The target is a bacterial NADP-dependent oxidoreductase domain-containing protein.

Target sequence: MIFSSDITTRSGDSVYQLGLATRGDTHLTSQDVDRAIDQGVSYLNWYGHPDGMSQAIRQLSNCQRDQIVIATQFFARCQDQARRELDQLLKKLDTNWIDVLTFYYVETENEWETVSGKGGALGVVLQAMDEGVIRFVGLTTHQRKLAARRAERKDVSLLIIRYNTVHRRAEREVFPVTVPLCIPVFAFTGLRC

Starting minibinder sequence: MDNKKFIKAMMYLDEKFPDEDLDFTEEEMKQLKEIIEKASKESDEEFFKKVAKWFKKLLKKRS

In silico complex, binder last:
């Protein structure tokens, strides 16, 4: 079953607060990440390349690890790519499991059909969830109708979309579907330099 | 359609226009797919210039 009503740490705490994310043009050190965790940040989105965040994650004690959500993403669409990329993500973090894995930049229904169909990446992710390697599966997309349909069909545990005070269409196009189903929606915005 | 070029275009637009809405109508998505189809012989630089030019024109229509 893919449906989940909440994104929680393994210790059971909700992570509805502001998270920390990295992108290729940010230069957070592992000490910066450690300080954020010490200040109560419990959601870390790791871009997928070795950086200060991956260094901090590799050094977490078991107690610390259970108190945070680690989210990452990959571009896999087919099963062989999904197995390979998931193994690479786990190796880079020196861990056997992560909390959230999203399908990154899925922007068309045809592409979701590839992901979710025979030989698609979704089957690998679902098996990883059954094995405890991934706790939640998500979708990162700019297309609000595509996101709402994934929620309506209960295809994913969470959505990451663009939503802010300027881009409020999610209130009309996404939340009427996701709120009754208790599917979390996380805001994603570009980094500025 | 070349899915790698499509993803590259979306990532490029995210980086270049980080505050803009990339939710596309069916017609806008069709236009982007046509640019991608025509890009088989082009460098990434030339491809991104066409994507940026198209998106800037789209933003003017939205305003």
């Amino acid at each position: 079953m893919i449906f989940s009503s909440d994104i929680t740490t393994r210790s059971g705490d909700s992570v509805y607060q502001l998270g920390l994310a990295t992108r290729g043009d940010t230069h957070l050190t592992s000490q910066d990440v450690d300080r954020a965790i010490d200040q109560g940040v419990s959601y870390l989105n790791w871009y997928g390349h070795p950086d200060g965040m991956s260094q901090a994650i590799r050094q977490l004690s078991n107690c610390q690890r259970d108190q945070i959500v680690i989210a990452t993403q990959f571009f896999a669409r087919c099963q062989d790519q999904a197995r390979r990329e998931l193994d690479q993500l786990l190796k880079k973090l020196d861990t056997n499991w992560i909390d959230v894995l999203t399908f990154y930049y899925v922007e068309t229904e045809n592409e979701w059909e590839t992901v979710s169909g025979k030989g698609g990446a979704l089957g690998v992710v679902l098996q990883a969830m059954d094995e405890g390697v991934i706790r939640f599966v998500g979708l990162t997309t700019h297309q609000r109708k595509l996101a709402a349909r994934r929620a309506e069909r209960k295809d994913v545990s969470l959505l990451i979309i663009r939503y802010n005070t300027v881009h409020r269409r999610a209130e009309r196009e996404v939340f009427p579907v996701t709120v009754p189903l208790c599917i979390p929606v996380f805001a994603f915005t570009g980094l500025r330099c | 359609m070349d899915n790698k070029k499509f993803i590259k275009a979306m990532m490029y637009l995210d980086e270049k226009f980080p505050d803009e809405d990339l939710d596309f109508t069916e017609e806008e998505m069709k236009q982007l797919k046509e640019i991608i189809e025509k890009a088989s012989k082009e460098s990434d630089e030339e491809f991104f210039k066409k994507v940026a030019k198209w998106f800037k024109k789209l933003l003017k229509k939205r305003s």

All structures and binding outcomes described here are computed predictions, not measurements.

## Round 1

What does Asp14Phe/Asp19Asn/Leu22Phe do to the starting binder, our first baseline? It is expected to reduce affinity sharply. In the baseline, Asp14 on the first helix forms a salt bridge with target Arg162 and hydrogen bonds to Tyr105 and His142. In the following loop, Asp19 bonds through its backbone to target His167, and Leu22 rests against His142. The variant cannot be placed reliably. Phenylalanine cannot supply the polar bonds of Asp14, but any of the mutations could be responsible.

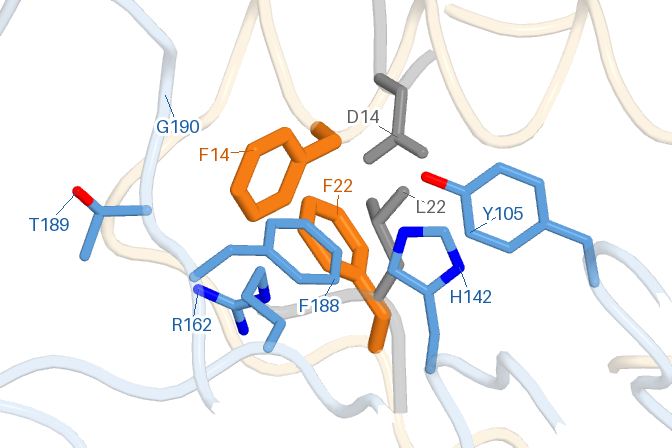
Asp14Phe and Leu22Phe near target Tyr105, His142 and Arg162, with old side chains gray, new ones orange and target residues blue. Only one of the repeated predictions is pictured each time, with dashes for its possible hydrogen bonds; a bond that most other predictions lack is treated as absent in the text.

## Round 2

How does the binder fare with Ile7Leu/Asp19Leu/Met29Ala? A large drop in affinity is predicted. Ile7, on the first helix, packs against target Phe75, while Met29, on the second, only grazes Glu107, Thr108 and Gln143. With no dependable model of the new complex, the effects of reshaping position 7, making 19 hydrophobic and shortening 29 cannot be separated.

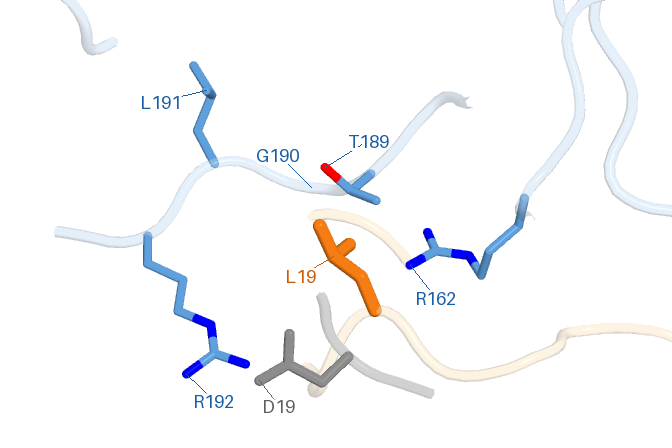
Asp19Leu laid onto the baseline pose, near target Arg162 and Arg192.

## Round 3

What happens with Met11Phe/Asp23Ala/Met29Asn? These mutations are expected to reduce affinity greatly. Helix residue Met11 lies against target Phe75 and Tyr105. Loop residue Asp23 forms a salt bridge with target Arg144 and hydrogen bonds to its backbone. Alanine can do neither, a plausible cost, though the mutations come together and leave no trustworthy pose to inspect.

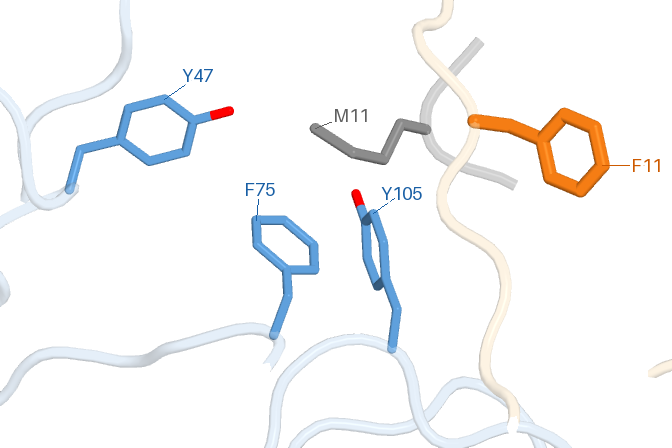
Met11Phe laid onto the baseline pose, near target Tyr47, Phe75 and Tyr105.

## Round 4

What is the effect of Met10Phe alone? It is expected to enhance affinity. Methionine at this first-helix position packs against target Glu107 and His142; phenylalanine keeps both and also reaches Tyr105. A broad, rigid ring probably fits these aromatic neighbors better than a flexible chain does. Met10Phe is carried into the baseline.

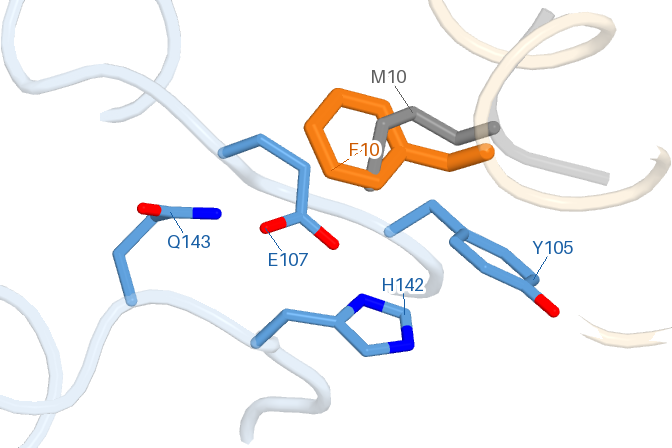
Met10Phe with target Tyr105, Glu107, His142 and Gln143.

## Round 5

How does the loop respond to Asp19Glu/Glu20Ser/Leu22Val? Predicted affinity falls steeply. Ser20 keeps the backbone hydrogen bond to target Arg162, but Glu19 loses the one to His167, and Val22, though still against His142, loses the one to Gln143. The binder shifts, and its first helix gives up contacts with target Phe75, Thr108 and Glu111. This suggests that the loop helps position the helix.

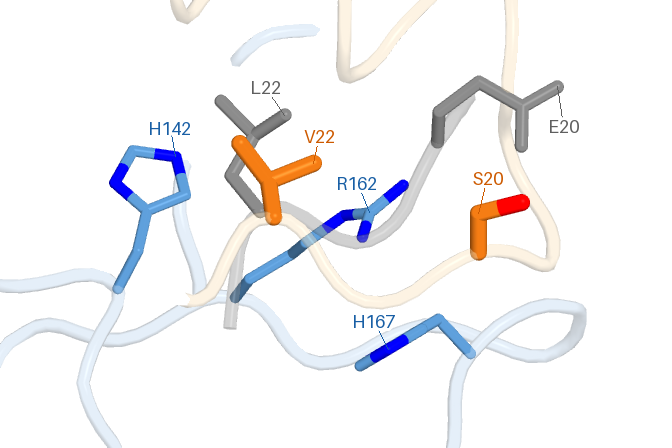
Leu22Val and Glu20Ser with target His142, Arg162 and His167.

## Round 6

What does Pro18Asp do to the same loop? It is expected to reduce affinity substantially. In the starting design, the backbone of Pro18 hydrogen bonds to target Arg162. Aspartate might seem a natural partner for arginine, yet no convincing bound arrangement emerges. Proline's ring may hold the loop in a shape that presents its backbone to the target.

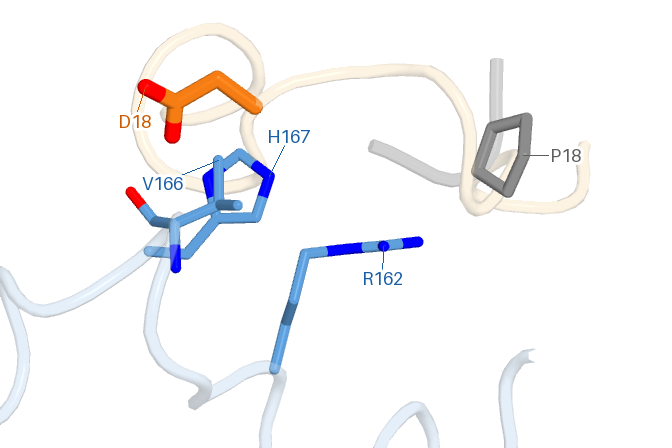
Pro18Asp laid onto the baseline pose, near target Arg162, Val166 and His167.

## Round 7

What follows from Asp21Asn, which keeps the shape but removes the charge? A large loss of affinity is predicted. Asp21 in the loop forms a salt bridge with target Arg144 and packs against His167, whereas asparagine only brushes them. The binder's Asp23 also loses its bridge to Arg144, and Asn3 its hydrogen bond to target Glu111. The charge at 21 appears to secure more than its own contact.

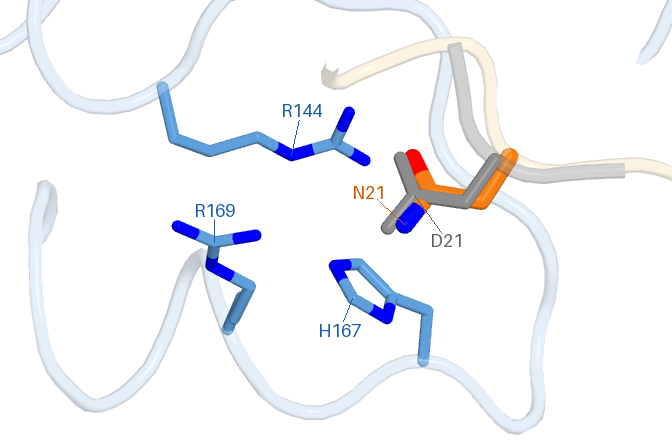
Asp21Asn with target Arg144, His167 and Arg169.

## Round 8

How does Asp14Leu fare by itself? This mutation is expected to reduce affinity severely, and the variant has no reliable pose. Besides its polar bonds to target Tyr105, His142 and Arg162, Asp14 packs against Phe188 in this baseline. Leucine could offer packing but no hydrogen bonds or charge, so the site seems to need a polar, probably acidic, partner.

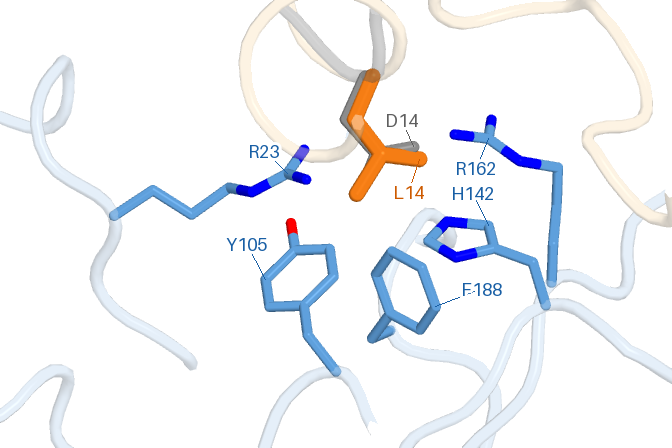
Asp14Leu laid onto the baseline pose, near target Tyr105, His142, Arg162 and Phe188.

## Round 9

What about Phe6Ser, early in the first helix? Affinity is predicted to drop markedly. Phe6 lies against target Glu107 and Thr108, and with serine the binder's position becomes uncertain. Serine is probably too short to reach that surface, and it also favors helices less.

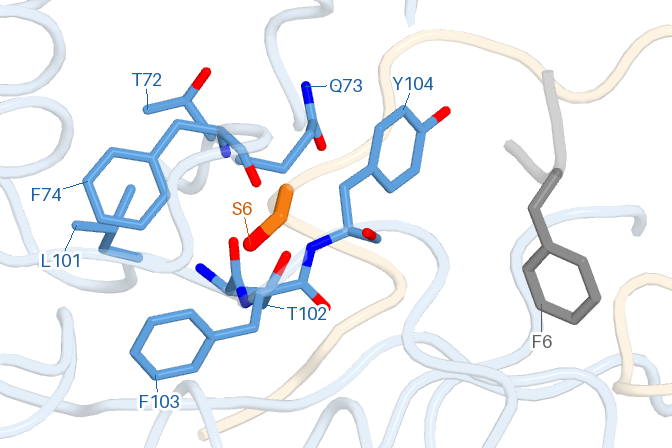
Phe6Ser laid onto the baseline pose, with target residues including Phe74, Phe103 and Tyr104.

## Round 10

What does Asn3Tyr change at the start of that helix? It is expected to leave affinity about the same. Asn3 hydrogen bonds to target Glu111; tyrosine instead bonds to Asn110 and Thr114 and packs against Glu111 and Thr114. Meanwhile, the binder's Glu20 loses its backbone bond to target Arg162. Gains and losses may cancel, and the baseline keeps Asn3.

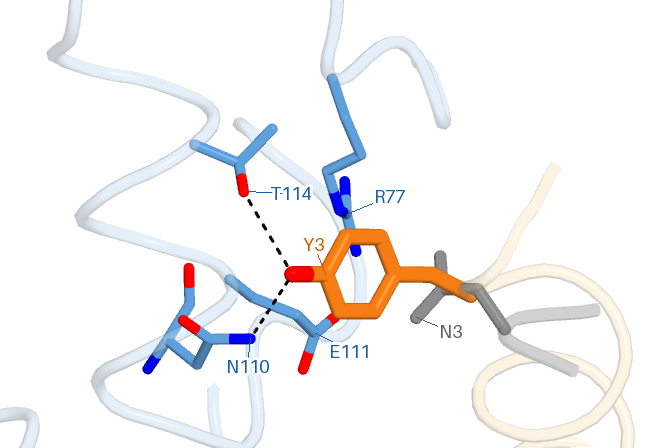
Asn3Tyr with target Arg77, Asn110, Glu111 and Thr114.

## Round 11

Where does Ile7Tyr/Met11Ile/Leu22Gln lead? The combination is expected to reduce affinity considerably. Ile7 and Met11 both pack against target Phe75 and Tyr105, and Leu22 against His142. Added bulk at 7, branching at 11 or polarity at 22 could each disturb this packing, but without a credible pose the cause stays open.

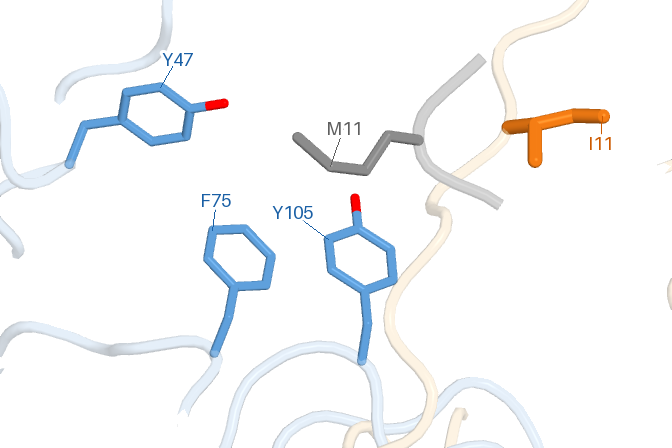
Met11Ile laid onto the baseline pose, near target Tyr47, Phe75 and Tyr105.

## Round 12

What comes of Phe6Arg/Met11Glu/Glu20Ala? Together they are expected to enhance affinity. Arg6 gives up the packing on target Thr108 but stays against Glu107, adding a salt bridge with Glu111 and a hydrogen bond to the Tyr105 backbone, despite the like charge of nearby Arg77. Glu11 leaves target Phe75, hydrogen bonds to Tyr47 and Tyr104, and packs against Tyr104 and Tyr105. Ala20 only skims target Arg162 and His167. Elsewhere, the binder's Ile7 gains contact with Tyr104, and Asn3 loses its bond to Glu111.

Long, charged side chains seem to suit this patch by combining packing with polar bonds, though no single mutation can take the credit. All three enter the baseline.

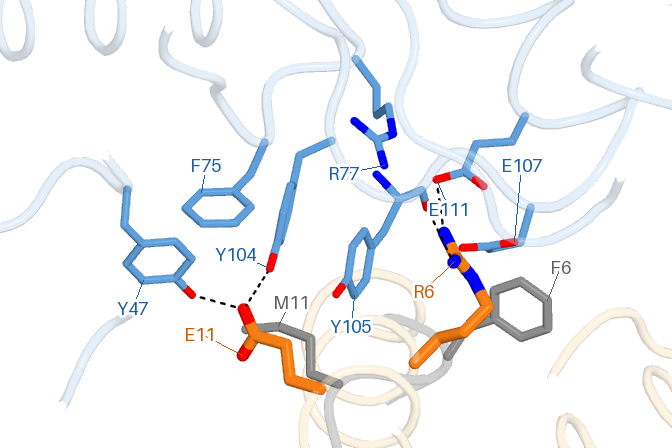
Phe6Arg and Met11Glu with target Tyr47, Tyr104, Tyr105, Glu107 and Glu111.

## Round 13

How does Asn3Gln affect this new baseline? Predicted affinity is essentially unchanged. Asn3 now makes only glancing contact with target Arg77 and Glu111. The longer glutamine packs against Arg77 and hydrogen bonds to the Phe75 backbone, but contacts from this end of the helix seem to matter little. The mutation is not kept.

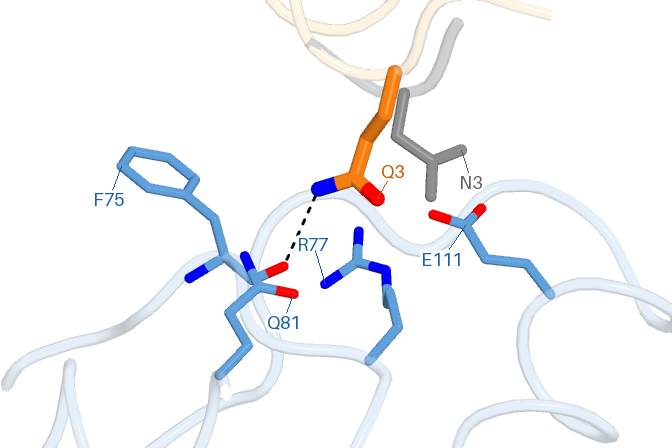
Asn3Gln with target Phe75, Arg77, Gln81 and Glu111.

## Round 14

What is the result of Ile7Gln/Asp14Ser/Leu22Arg? It is expected to reduce affinity drastically, and no reliable complex is modelled. Ile7 and Leu22, which pack against target aromatic rings, both become polar, and Ser14 cannot form a salt bridge with target Arg162. That echoes Asp14Leu, although the blame here may be shared.

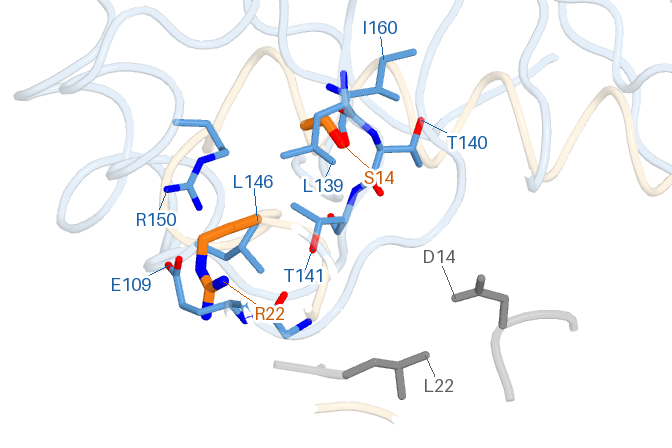
Asp14Ser and Leu22Arg laid onto the baseline pose, with target residues including Thr108, Thr140 and Thr141.

## Round 15

What does Lys4Met contribute? Little or no change in affinity is expected. Lys4, on the first helix, has no lasting contact with the target, while methionine reaches target Phe75. This packing may be too peripheral to count, and the baseline retains lysine.

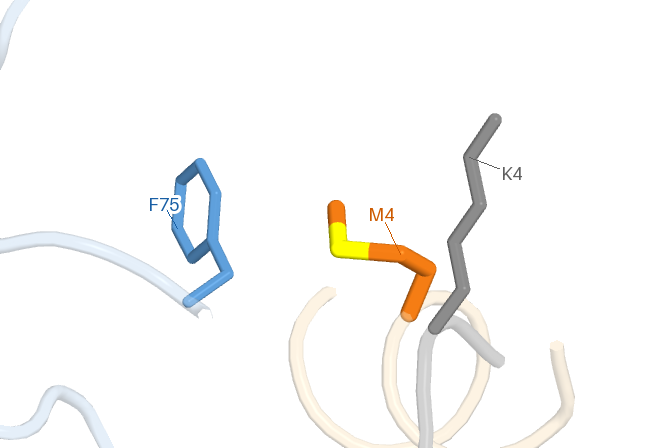
Lys4Met with target Phe75.

## Round 16

How does Ile7Glu play out, one helical turn along? It is expected to reduce affinity strongly. Ile7 packs against target Phe75, Tyr104 and Tyr105, whereas glutamate retains only Phe75. The binder's Glu11 also loses its hydrogen bond and packing with Tyr104. A charge probably suits this aromatic cluster poorly, and it may repel the neighboring Glu11.

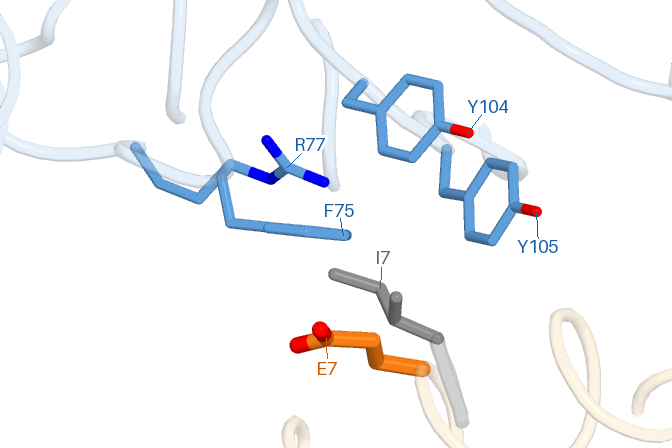
Ile7Glu with target Phe75, Arg77, Tyr104 and Tyr105.

## Round 17

What does the added hydroxyl of Phe24Tyr do? Predicted affinity declines sharply. Both residues make the same backbone hydrogen bond from the loop to target Gln143, so the contacts do not explain the result. The baseline keeps Phe24.

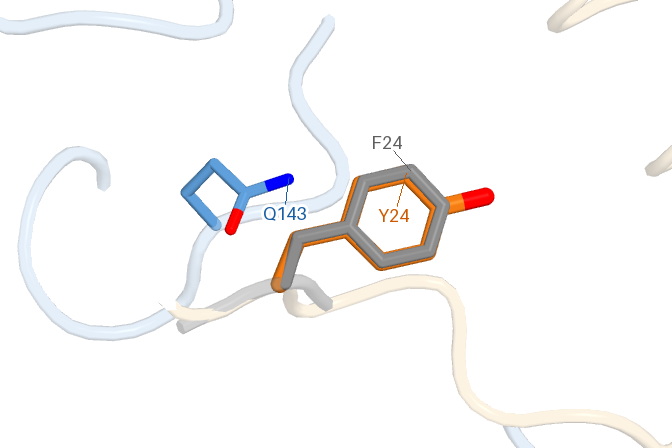
Phe24Tyr with target Gln143.

## The resulting design

The best design is the round 12 baseline, Phe6Arg/Met10Phe/Met11Glu/Glu20Ala. It has a confidently modelled interface and is expected to bind more tightly than the starting binder.

Final sequence: MDNKKRIKAFEYLDEKFPDADLDFTEEEMKQLKEIIEKASKESDEEFFKKVAKWFKKLLKKRS

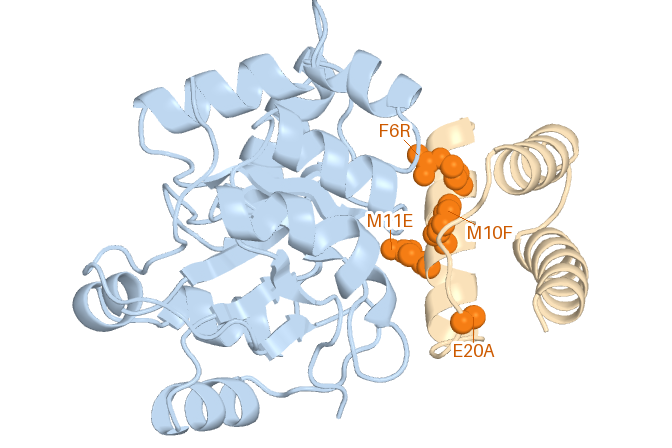
The whole final complex, with the target pale blue, the binder pale orange and side chains that differ from the start as orange spheres.

What does this target want from a binder? On the first helix, the predictions favor hydrophobic Ile7 against target Phe75, Tyr104 and Tyr105, an aromatic ring at 10 against Tyr105 and His142, and Asp14 bonded to Tyr105, His142 and Arg162. They also favor, as a set with Ala20, Arg6 reaching target Glu111 and Glu11 reaching Tyr47 and Tyr104. Extra contacts from binder positions 3 and 4 bring no clear predicted gain.

In the loop, the predictions favor Pro18, Phe24 and a negative charge at 21 facing target Arg144. Asp19, Leu22 and Asp23 also carry contacts and seem worth keeping, though they were changed only in combinations. The predictions argue against a small side chain at 6, an acid at 7, a hydrophobic residue at 14, and even modest changes that disturb the loop's hold on target Gln143, Arg144, Arg162 and His167.